Engineer: This site asks a binder to pair with an exposed strand edge, cover the hydrophobic side chains beside it and accommodate a polar rim. The target is a LysR substrate-binding domain-containing protein from Faecalibacterium.

Target sequence: MRVDQTERLLTGLKAGLYDMVFCSYQPGENGLRFTPVVELPFVVAMLKDDPLAKCPSITPDQLAGRPMVFTDSPAYSDLLRRMLGEYGIRPEIRGYSNEDSVLLSMVQAGLGVFISTDHPQMYSPDTVLVPLRQDRYRRYVYMVTRPGLAASTAVAQLIRYNQQRAVPEQGRQPRADGGDKQ

Starting 70-residue minibinder: MLVESKNFKAVIEILSKSGSPFARALAPVLERVFEEVEKRNKESGGKVRVRFEFDEDDDNPVIKIRFEED

Predicted structure:
Amino acid sequence: MRVDQTERLLTGLKAGLYDMVFCSYQPGENGLRFTPVVELPFVVAMLKDDPLAKCPSITPDQLAGRPMVFTDSPAYSDLLRRMLGEYGIRPEIRGYSNEDSVLLSMVQAGLGVFISTDHPQMYSPDTVLVPLRQDRYRRYVYMVTRPGLAASTAVAQLIRYNQQRAVPEQGRQPRADGGDKQ
Amino acid sequence: MLVESKNFKAVIEILSKSGSPFARALAPVLERVFEEVEKRNKESGGKVRVRFEFDEDDDNPVIKIRFEED
């Protein structure tokens, strides 16, 4: 059985139904141009009283042995497990949710820390967000386009505008054989 | 969803308040796209519209854009 979810996401772009698509990286799409337009940085949500809360940033090594709560998202969970695993960490997961407010409540209740892939609007009087420092995994939003001339001058100039503002692409991306869900 | 230029600000506000970190991060990028569309409509006297489809997946929403001219 063959299932190619990557082709489903970008089939309309290839067929000319769309002029651009914003999505995560799609491996194996060598015929399309991927322009990284926003980096999704990792942060760790924790209680303000946490000993790590005063650090300007932390590394994955510093999360060893700490209870964690995770998103229900298979793509994010699989990515985080791979990242932590490369640092020798097997997370002790005390809770799951697909809602940021519930995950924040778990952090507030002391169940564990929460790794996010964005600088979320997760402000709480009792919690802080501490940058997670590691260079092996990075997440980006990509603008995906067909190479060559756009259908109109307006589309071409919008593509060029975003290409001129592309962010530097660094680190490992999800692999075709990985567990990432796109 | 077909979005006329008068509705771009409302779309940006919805994305900025989304529960999806991906959608929130995309809001400023789309604001720039919409500003460029508005500029071109003023210069050309035409109506360029943006077809906007938001494929909901909290982990990795996909936003698909087609520019349409009347």

Analyst: All structures and outcomes here are computed, not measured, so real binding may differ. In the starting model, the binder's third strand pairs with target Asp19, Met20 and Phe22, while its second helix lies across target Phe22, Val141 and Leu158.

Engineer: Binder Arg66, in the third strand, hydrogen-bonds to the backbone of target Gly16 and rests on Tyr18. Which way does affinity move with R66V?

Analyst: Sharply downward, in the prediction. The variant has no reliable placement, but valine plausibly fails because it is short and its side chain cannot donate that hydrogen bond.

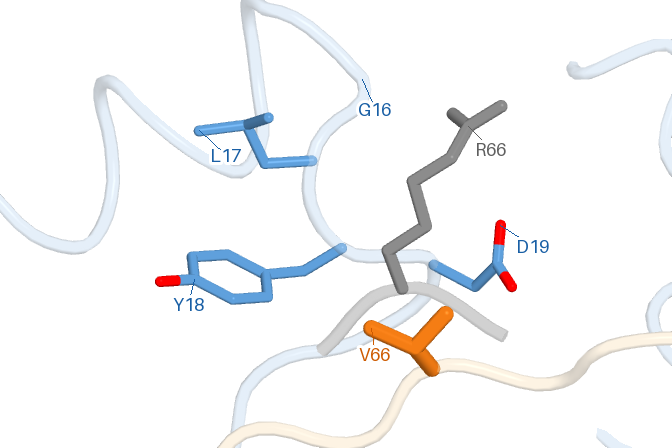
R66V is shown with the old side chain gray, the new one orange, and target Gly16, Leu17, Tyr18 and Asp19 blue. The close-ups each come from a single predicted structure, whose polar contacts are dashed; the discussion ignores those that don't recur across predictions.

Engineer: On the same strand, Lys64 lies against target Tyr18 and Val21. How does K64V fare against the running best, still the starting design?

Analyst: It is predicted to fare worse, with an uncertain binding geometry. Valine may lack the reach of lysine's long hydrocarbon stem.

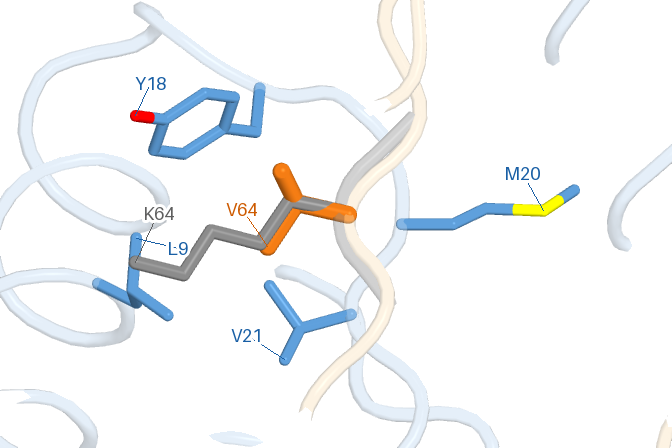
K64V is shown with target Leu9, Tyr18, Met20 and Val21.

Engineer: The binder's own Phe22, in the second helix, touches target Phe22, Cys23 and Val141. Does F22M, with K64N and R66F beside target Tyr18, reduce affinity?

Analyst: Yes, predicted affinity falls steeply, and no dependable pose emerges. Three contact residues change together, so the loss cannot be assigned to one.

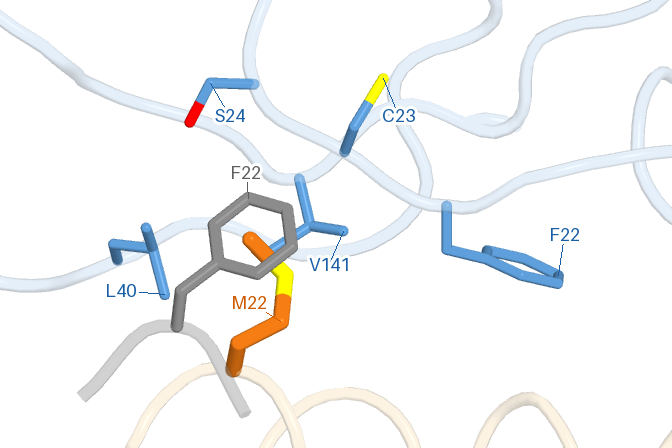
Binder mutation F22M is shown with target Phe22, Cys23 and Val141.

Engineer: Binder Asp57 sits in a loop without lasting target contact. Is complex formation favoured or disfavoured by D57Q?

Analyst: Disfavoured, the model suggests, and the docking becomes unclear. A negative charge goes, but the contacts do not explain the result.

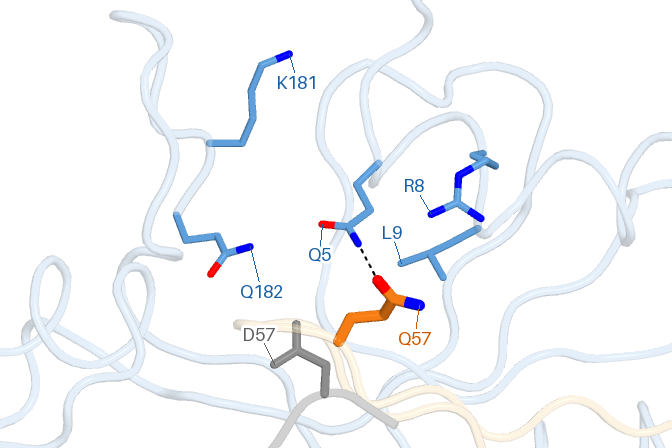
D57Q is shown with target Gln5, Arg8 and Leu9.

Engineer: Arg24, in the binder's second helix, forms a salt bridge with target Asp100. What does R24E do to affinity?

Analyst: It lowers the predicted affinity. The new contacts are unresolved, though reversing the charge would presumably turn attraction to Asp100 into repulsion.

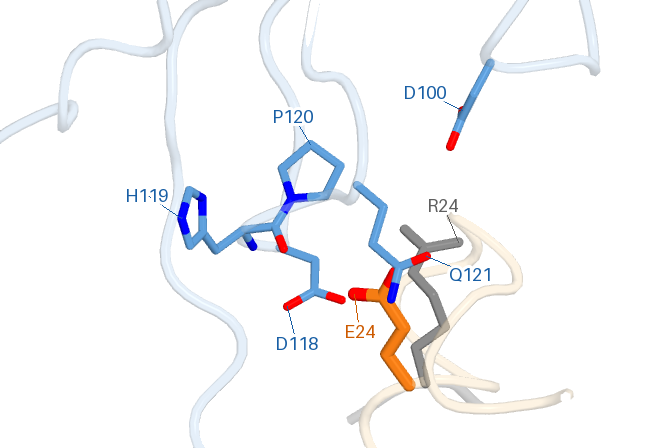
R24E is overlaid on the earlier pose, with target Asp100, His119 and Pro120.

Engineer: Leu26, on that helix, sits against target Phe22 and Val141. Which direction does affinity take with L26K?

Analyst: Downward, as modelled, with no settled arrangement. Burying a charge on this hydrophobic patch is probably costly.

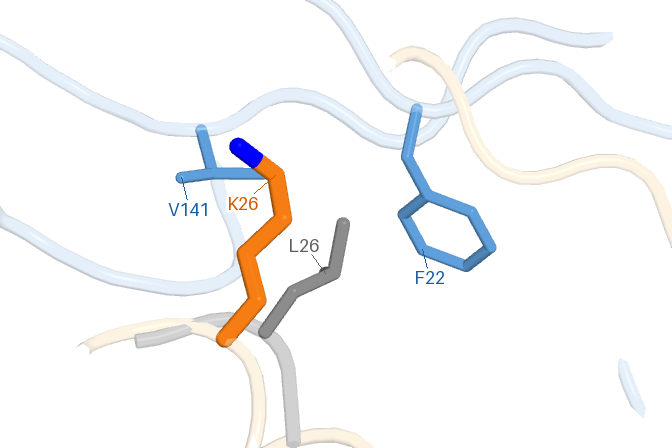
L26K is overlaid on the earlier pose, with target Phe22 and Val141.

Engineer: Binder Arg24 pairs with target Asp100, and Glu36 on the same helix touches target Leu158. Binder Ile65 makes strand hydrogen bonds to target Asp19 and Met20 and covers Met20 and Phe22. How does a variant with R24Q, E36Q and I65V fare?

Analyst: Far worse, by prediction, and it cannot be placed with confidence. Losing a salt bridge and trimming a hydrophobic side chain could both contribute.

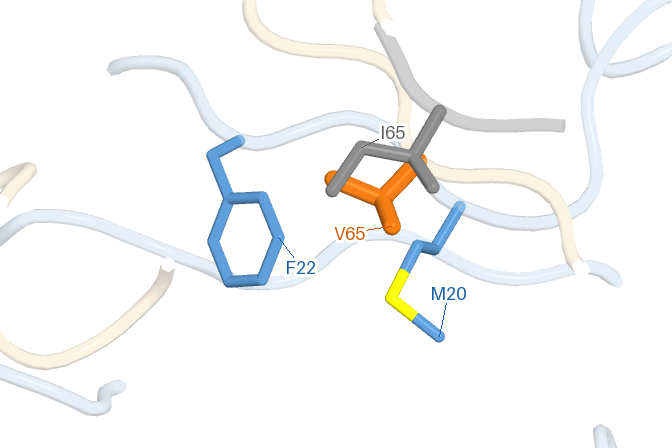
I65V is overlaid on the earlier pose, with target Met20 and Phe22.

Engineer: Does I65K alone, replacing that isoleucine over target Met20 and Phe22, reduce affinity?

Analyst: Yes, computed affinity drops greatly, leaving no trustworthy pose. Lysine retains the backbone groups for strand pairing, so the likely trouble is its charge in a nonpolar spot, perhaps along with its weaker preference for strands.

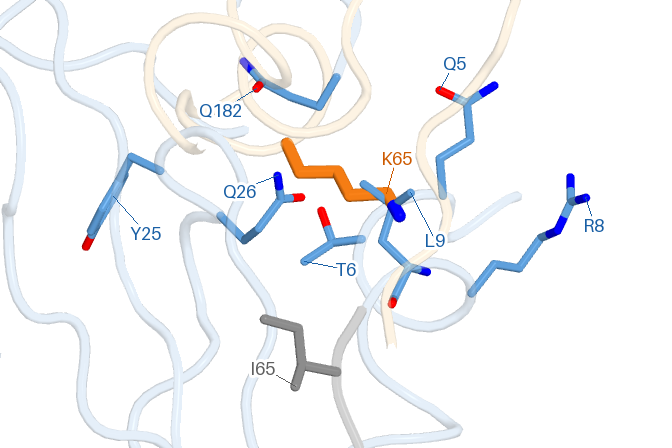
I65K is overlaid on the earlier pose, with target Gln5, Thr6, Leu9 and Tyr25.

Engineer: In the binder's second helix, Val29 touches target Phe22 and Val37, and Arg32 leans on and hydrogen-bonds to target Tyr161. Is complex formation favoured by V29L and R32I, plus R66W beside target Gly16 and Tyr18?

Analyst: It is predicted to be disfavoured, with the geometry in doubt. Lost arginine hydrogen bonds or crowding by the new side chains might be responsible.

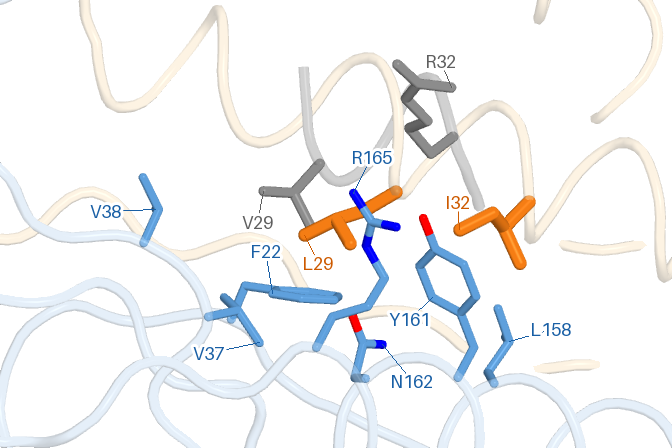
V29L and R32I are shown with target Phe22, Val37 and Tyr161.

Engineer: Binder Phe22 and third-strand Val62 both touch target Cys23, while binder Glu36 meets target Leu158. What do F22K, E36D and V62A do to affinity?

Analyst: They lower it greatly in the model, which finds no convincing complex. Replacing a ring with a charge while shortening two other side chains probably strips away packing.

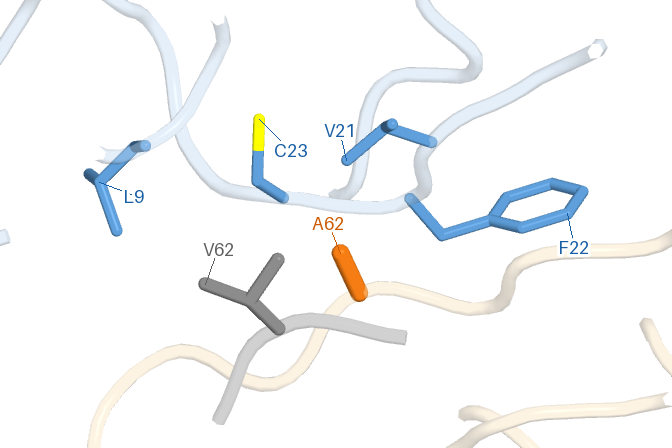
V62A is overlaid on the earlier pose, with target Leu9, Val21, Phe22 and Cys23.

Engineer: Binder Pro21 touches target Asp118, binder Phe22 covers the patch around target Val141, and binder Asn60 hydrogen-bonds from a loop to target Ser24. Where does affinity go with P21A, F22D and N60D?

Analyst: Downward, by prediction, with no contacts firm enough to describe. Aspartate on a hydrophobic patch is one suspect, but it is not isolated.

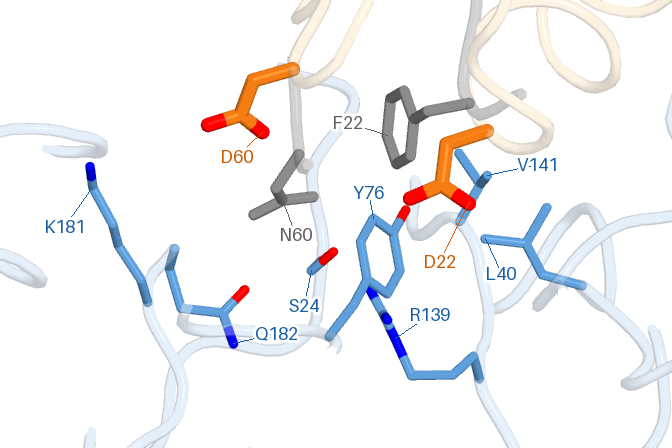
N60D and F22D are overlaid on the earlier pose, with target Ser24, Leu40 and Val141.

Engineer: Glu53, in the binder's second strand, hydrogen-bonds to target Tyr18, which binder Lys64 also touches. Binder Glu36 meets target Leu158. How does the E36P, E53V and K64R variant fare?

Analyst: Much worse, as computed, and its position is undetermined. Proline may disrupt the helix and valine cannot keep the hydrogen bond, though the three mutations' effects are inseparable.

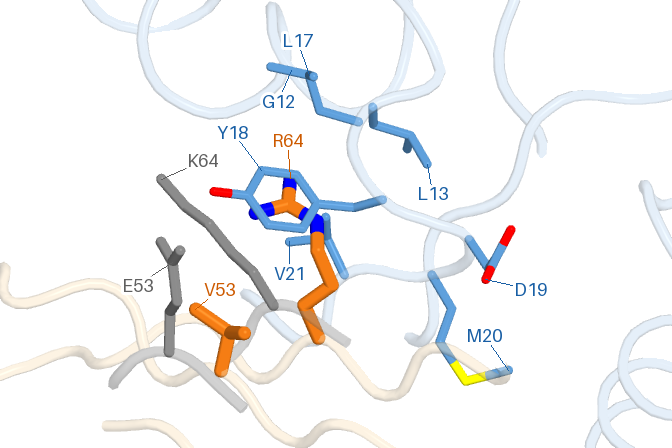
K64R and E53V are overlaid on the earlier pose, with target Leu17, Tyr18 and Val21.

Engineer: Back at binder Leu26, against target Phe22 and Val141, does L26F reduce affinity?

Analyst: Yes, affinity is expected to decrease, without a clear pose. Since both lysine and phenylalanine lose here, shape seems to matter as well as hydrophobicity.

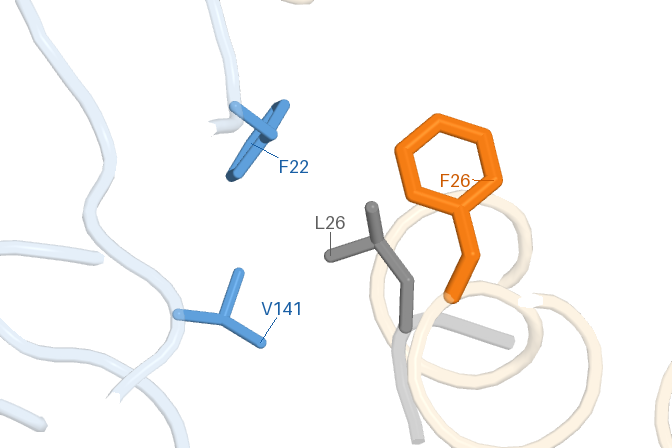
L26F is overlaid on the earlier pose, with target Phe22 and Val141.

Engineer: Val48, in the binder's second strand, has no consistent target contact. Is complex formation favoured or disfavoured by V48L?

Analyst: Strongly favoured in the prediction, and this becomes the running best. Leu48 only grazes target Ala154 and Leu158. Elsewhere, binder Arg24, Val37 and Ile63 gain packing on target Pro120, Leu158 and Phe22 respectively, while binder Val33 and Ile65 lose theirs on target Leu158 and Met20. Such a light touch hardly explains the gain, so the larger side chain may work by adjusting how helix and sheet sit together.

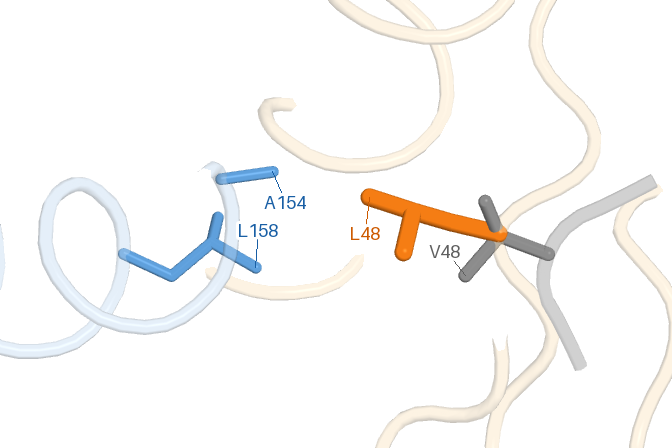
V48L is shown with target Ala154 and Leu158.

Engineer: With Leu48 carried forward, binder Gly19, in a loop, makes a backbone hydrogen bond to target His119. What does G19D do to affinity?

Analyst: Nothing meaningful; predicted affinity holds steady, and glycine stays. The aspartate just brushes target Pro120, which binder Arg24 no longer rests on. This edge of the interface appears tolerant.

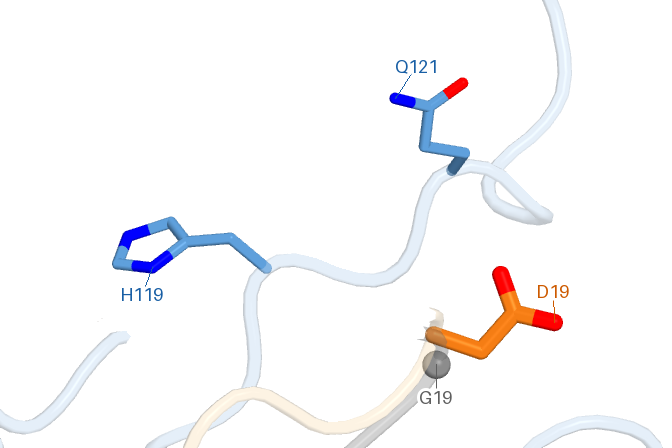
G19D is shown with target His119 and Gln121.

Engineer: Binder Gly46 lies in a loop with no stable target contact. Binder Val62 now touches target Leu9, and binder Arg66 meets target Leu17 while bonding to the Gly16 backbone. Which way does affinity move with G46K, V62S and R66K?

Analyst: Upward, as modelled, and all three join the running best. Lys46 makes no persistent contact, and Ser62 still touches target Leu9. Lys66 keeps the bond to target Gly16, lies on Tyr18 and adds a salt bridge to Asp19. That charge pair is a plausible reason, but no variant tests it alone.

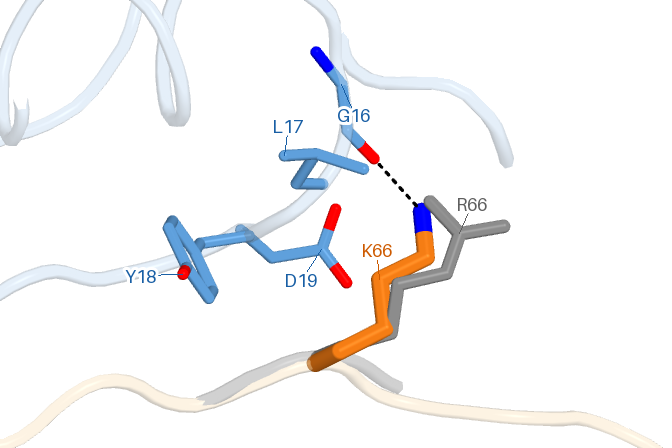
R66K is shown with target Gly16, Leu17, Tyr18 and Asp19.

Engineer: Binder Glu36 now lies against target Leu158 and Tyr161. How does E36Q fare against the running best?

Analyst: About equally, by prediction, so it is not kept. Gln36 retains only the Tyr161 contact, and the charge seems dispensable. This hints that R24Q or I65V drove the earlier loss involving E36Q, although the background differs.

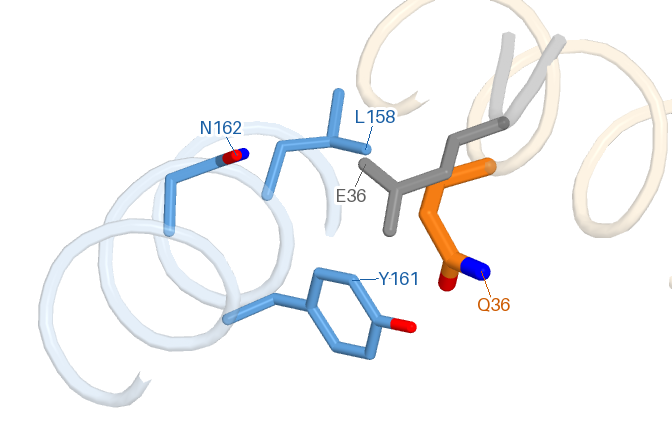
E36Q is shown with target Leu158, Tyr161 and Asn162.

Engineer: Lys17, in the binder's first helix, skims target Gln121. Binder Lys64 touches target Leu9, Tyr18 and Val21. Binder Phe67, in the third strand, contacts target Asp19, Met20, Val155 and Leu158. Do K17E, K64E and F67L reduce affinity?

Analyst: Yes, predicted affinity decreases, and none is kept. Glu17 grazes target Met122, and Glu64 loses target Leu9. Leu67 retains a backbone hydrogen bond to target Asp19 but packs only against Val155 and Leu158. Binder Val33, Ile65 and Lys66 gain packing on target Leu158, Met20 and Asp19 respectively, while binder Val37 and Arg40 leave Leu158. The smaller side chain at 67 or the charge reversals could be responsible.

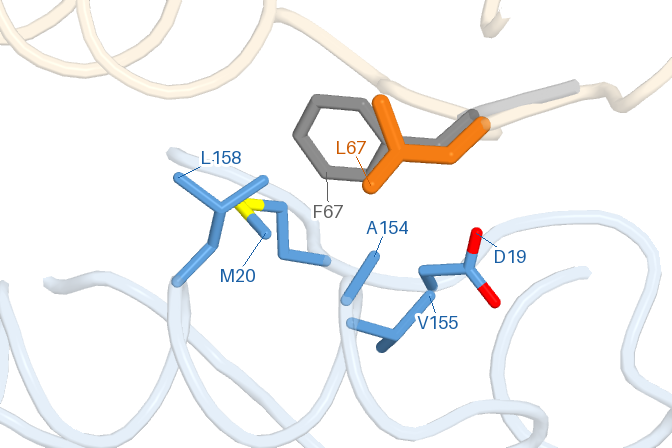
F67L is shown with target Asp19, Met20, Val155 and Leu158.

Engineer: Which design is best overall?

Analyst: The one carrying G46K, V48L, V62S and R66K. It is predicted to bind far better than the start, and its interface is modelled with confidence.

Final sequence: MLVESKNFKAVIEILSKSGSPFARALAPVLERVFEEVEKRNKESGKKLRVRFEFDEDDDNPSIKIKFEED

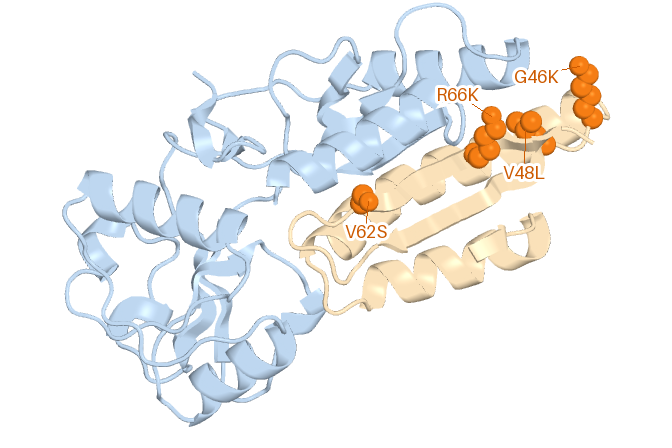
The final complex is shown with the target pale blue, the binder pale orange and the side chains that differ from the start as orange spheres.

Engineer: What does this target want from a binder?

Analyst: The predictions favour a paired strand backed by a hydrophobic helix face. Binder Ile63, Ile65 and Phe67 make backbone hydrogen bonds along target Asp19 to Phe22, with nonpolar side chains that suit the adjoining surface. Between them, lysines do best among the residues tried: binder Lys64 lays its stem on target Tyr18 and Val21, and binder Lys66 reaches target Gly16 and Asp19.

On the helix, binder Phe22, Leu26 and Leu30 cover the patch around target Phe22, and binder Val37 meets target Leu158. Leucine at binder position 48, beside target Ala154, gives the only gain traced to a single mutation. Binder positions 19 and 36 tolerate aspartate and glutamine respectively.

The predictions argue against lysine at binder positions 26 and 65, phenylalanine at 26, short valines at 64 and 66, and glutamate at 24. Even residues without steady target contact deserve care, as the opposite outcomes of D57Q and V48L suggest.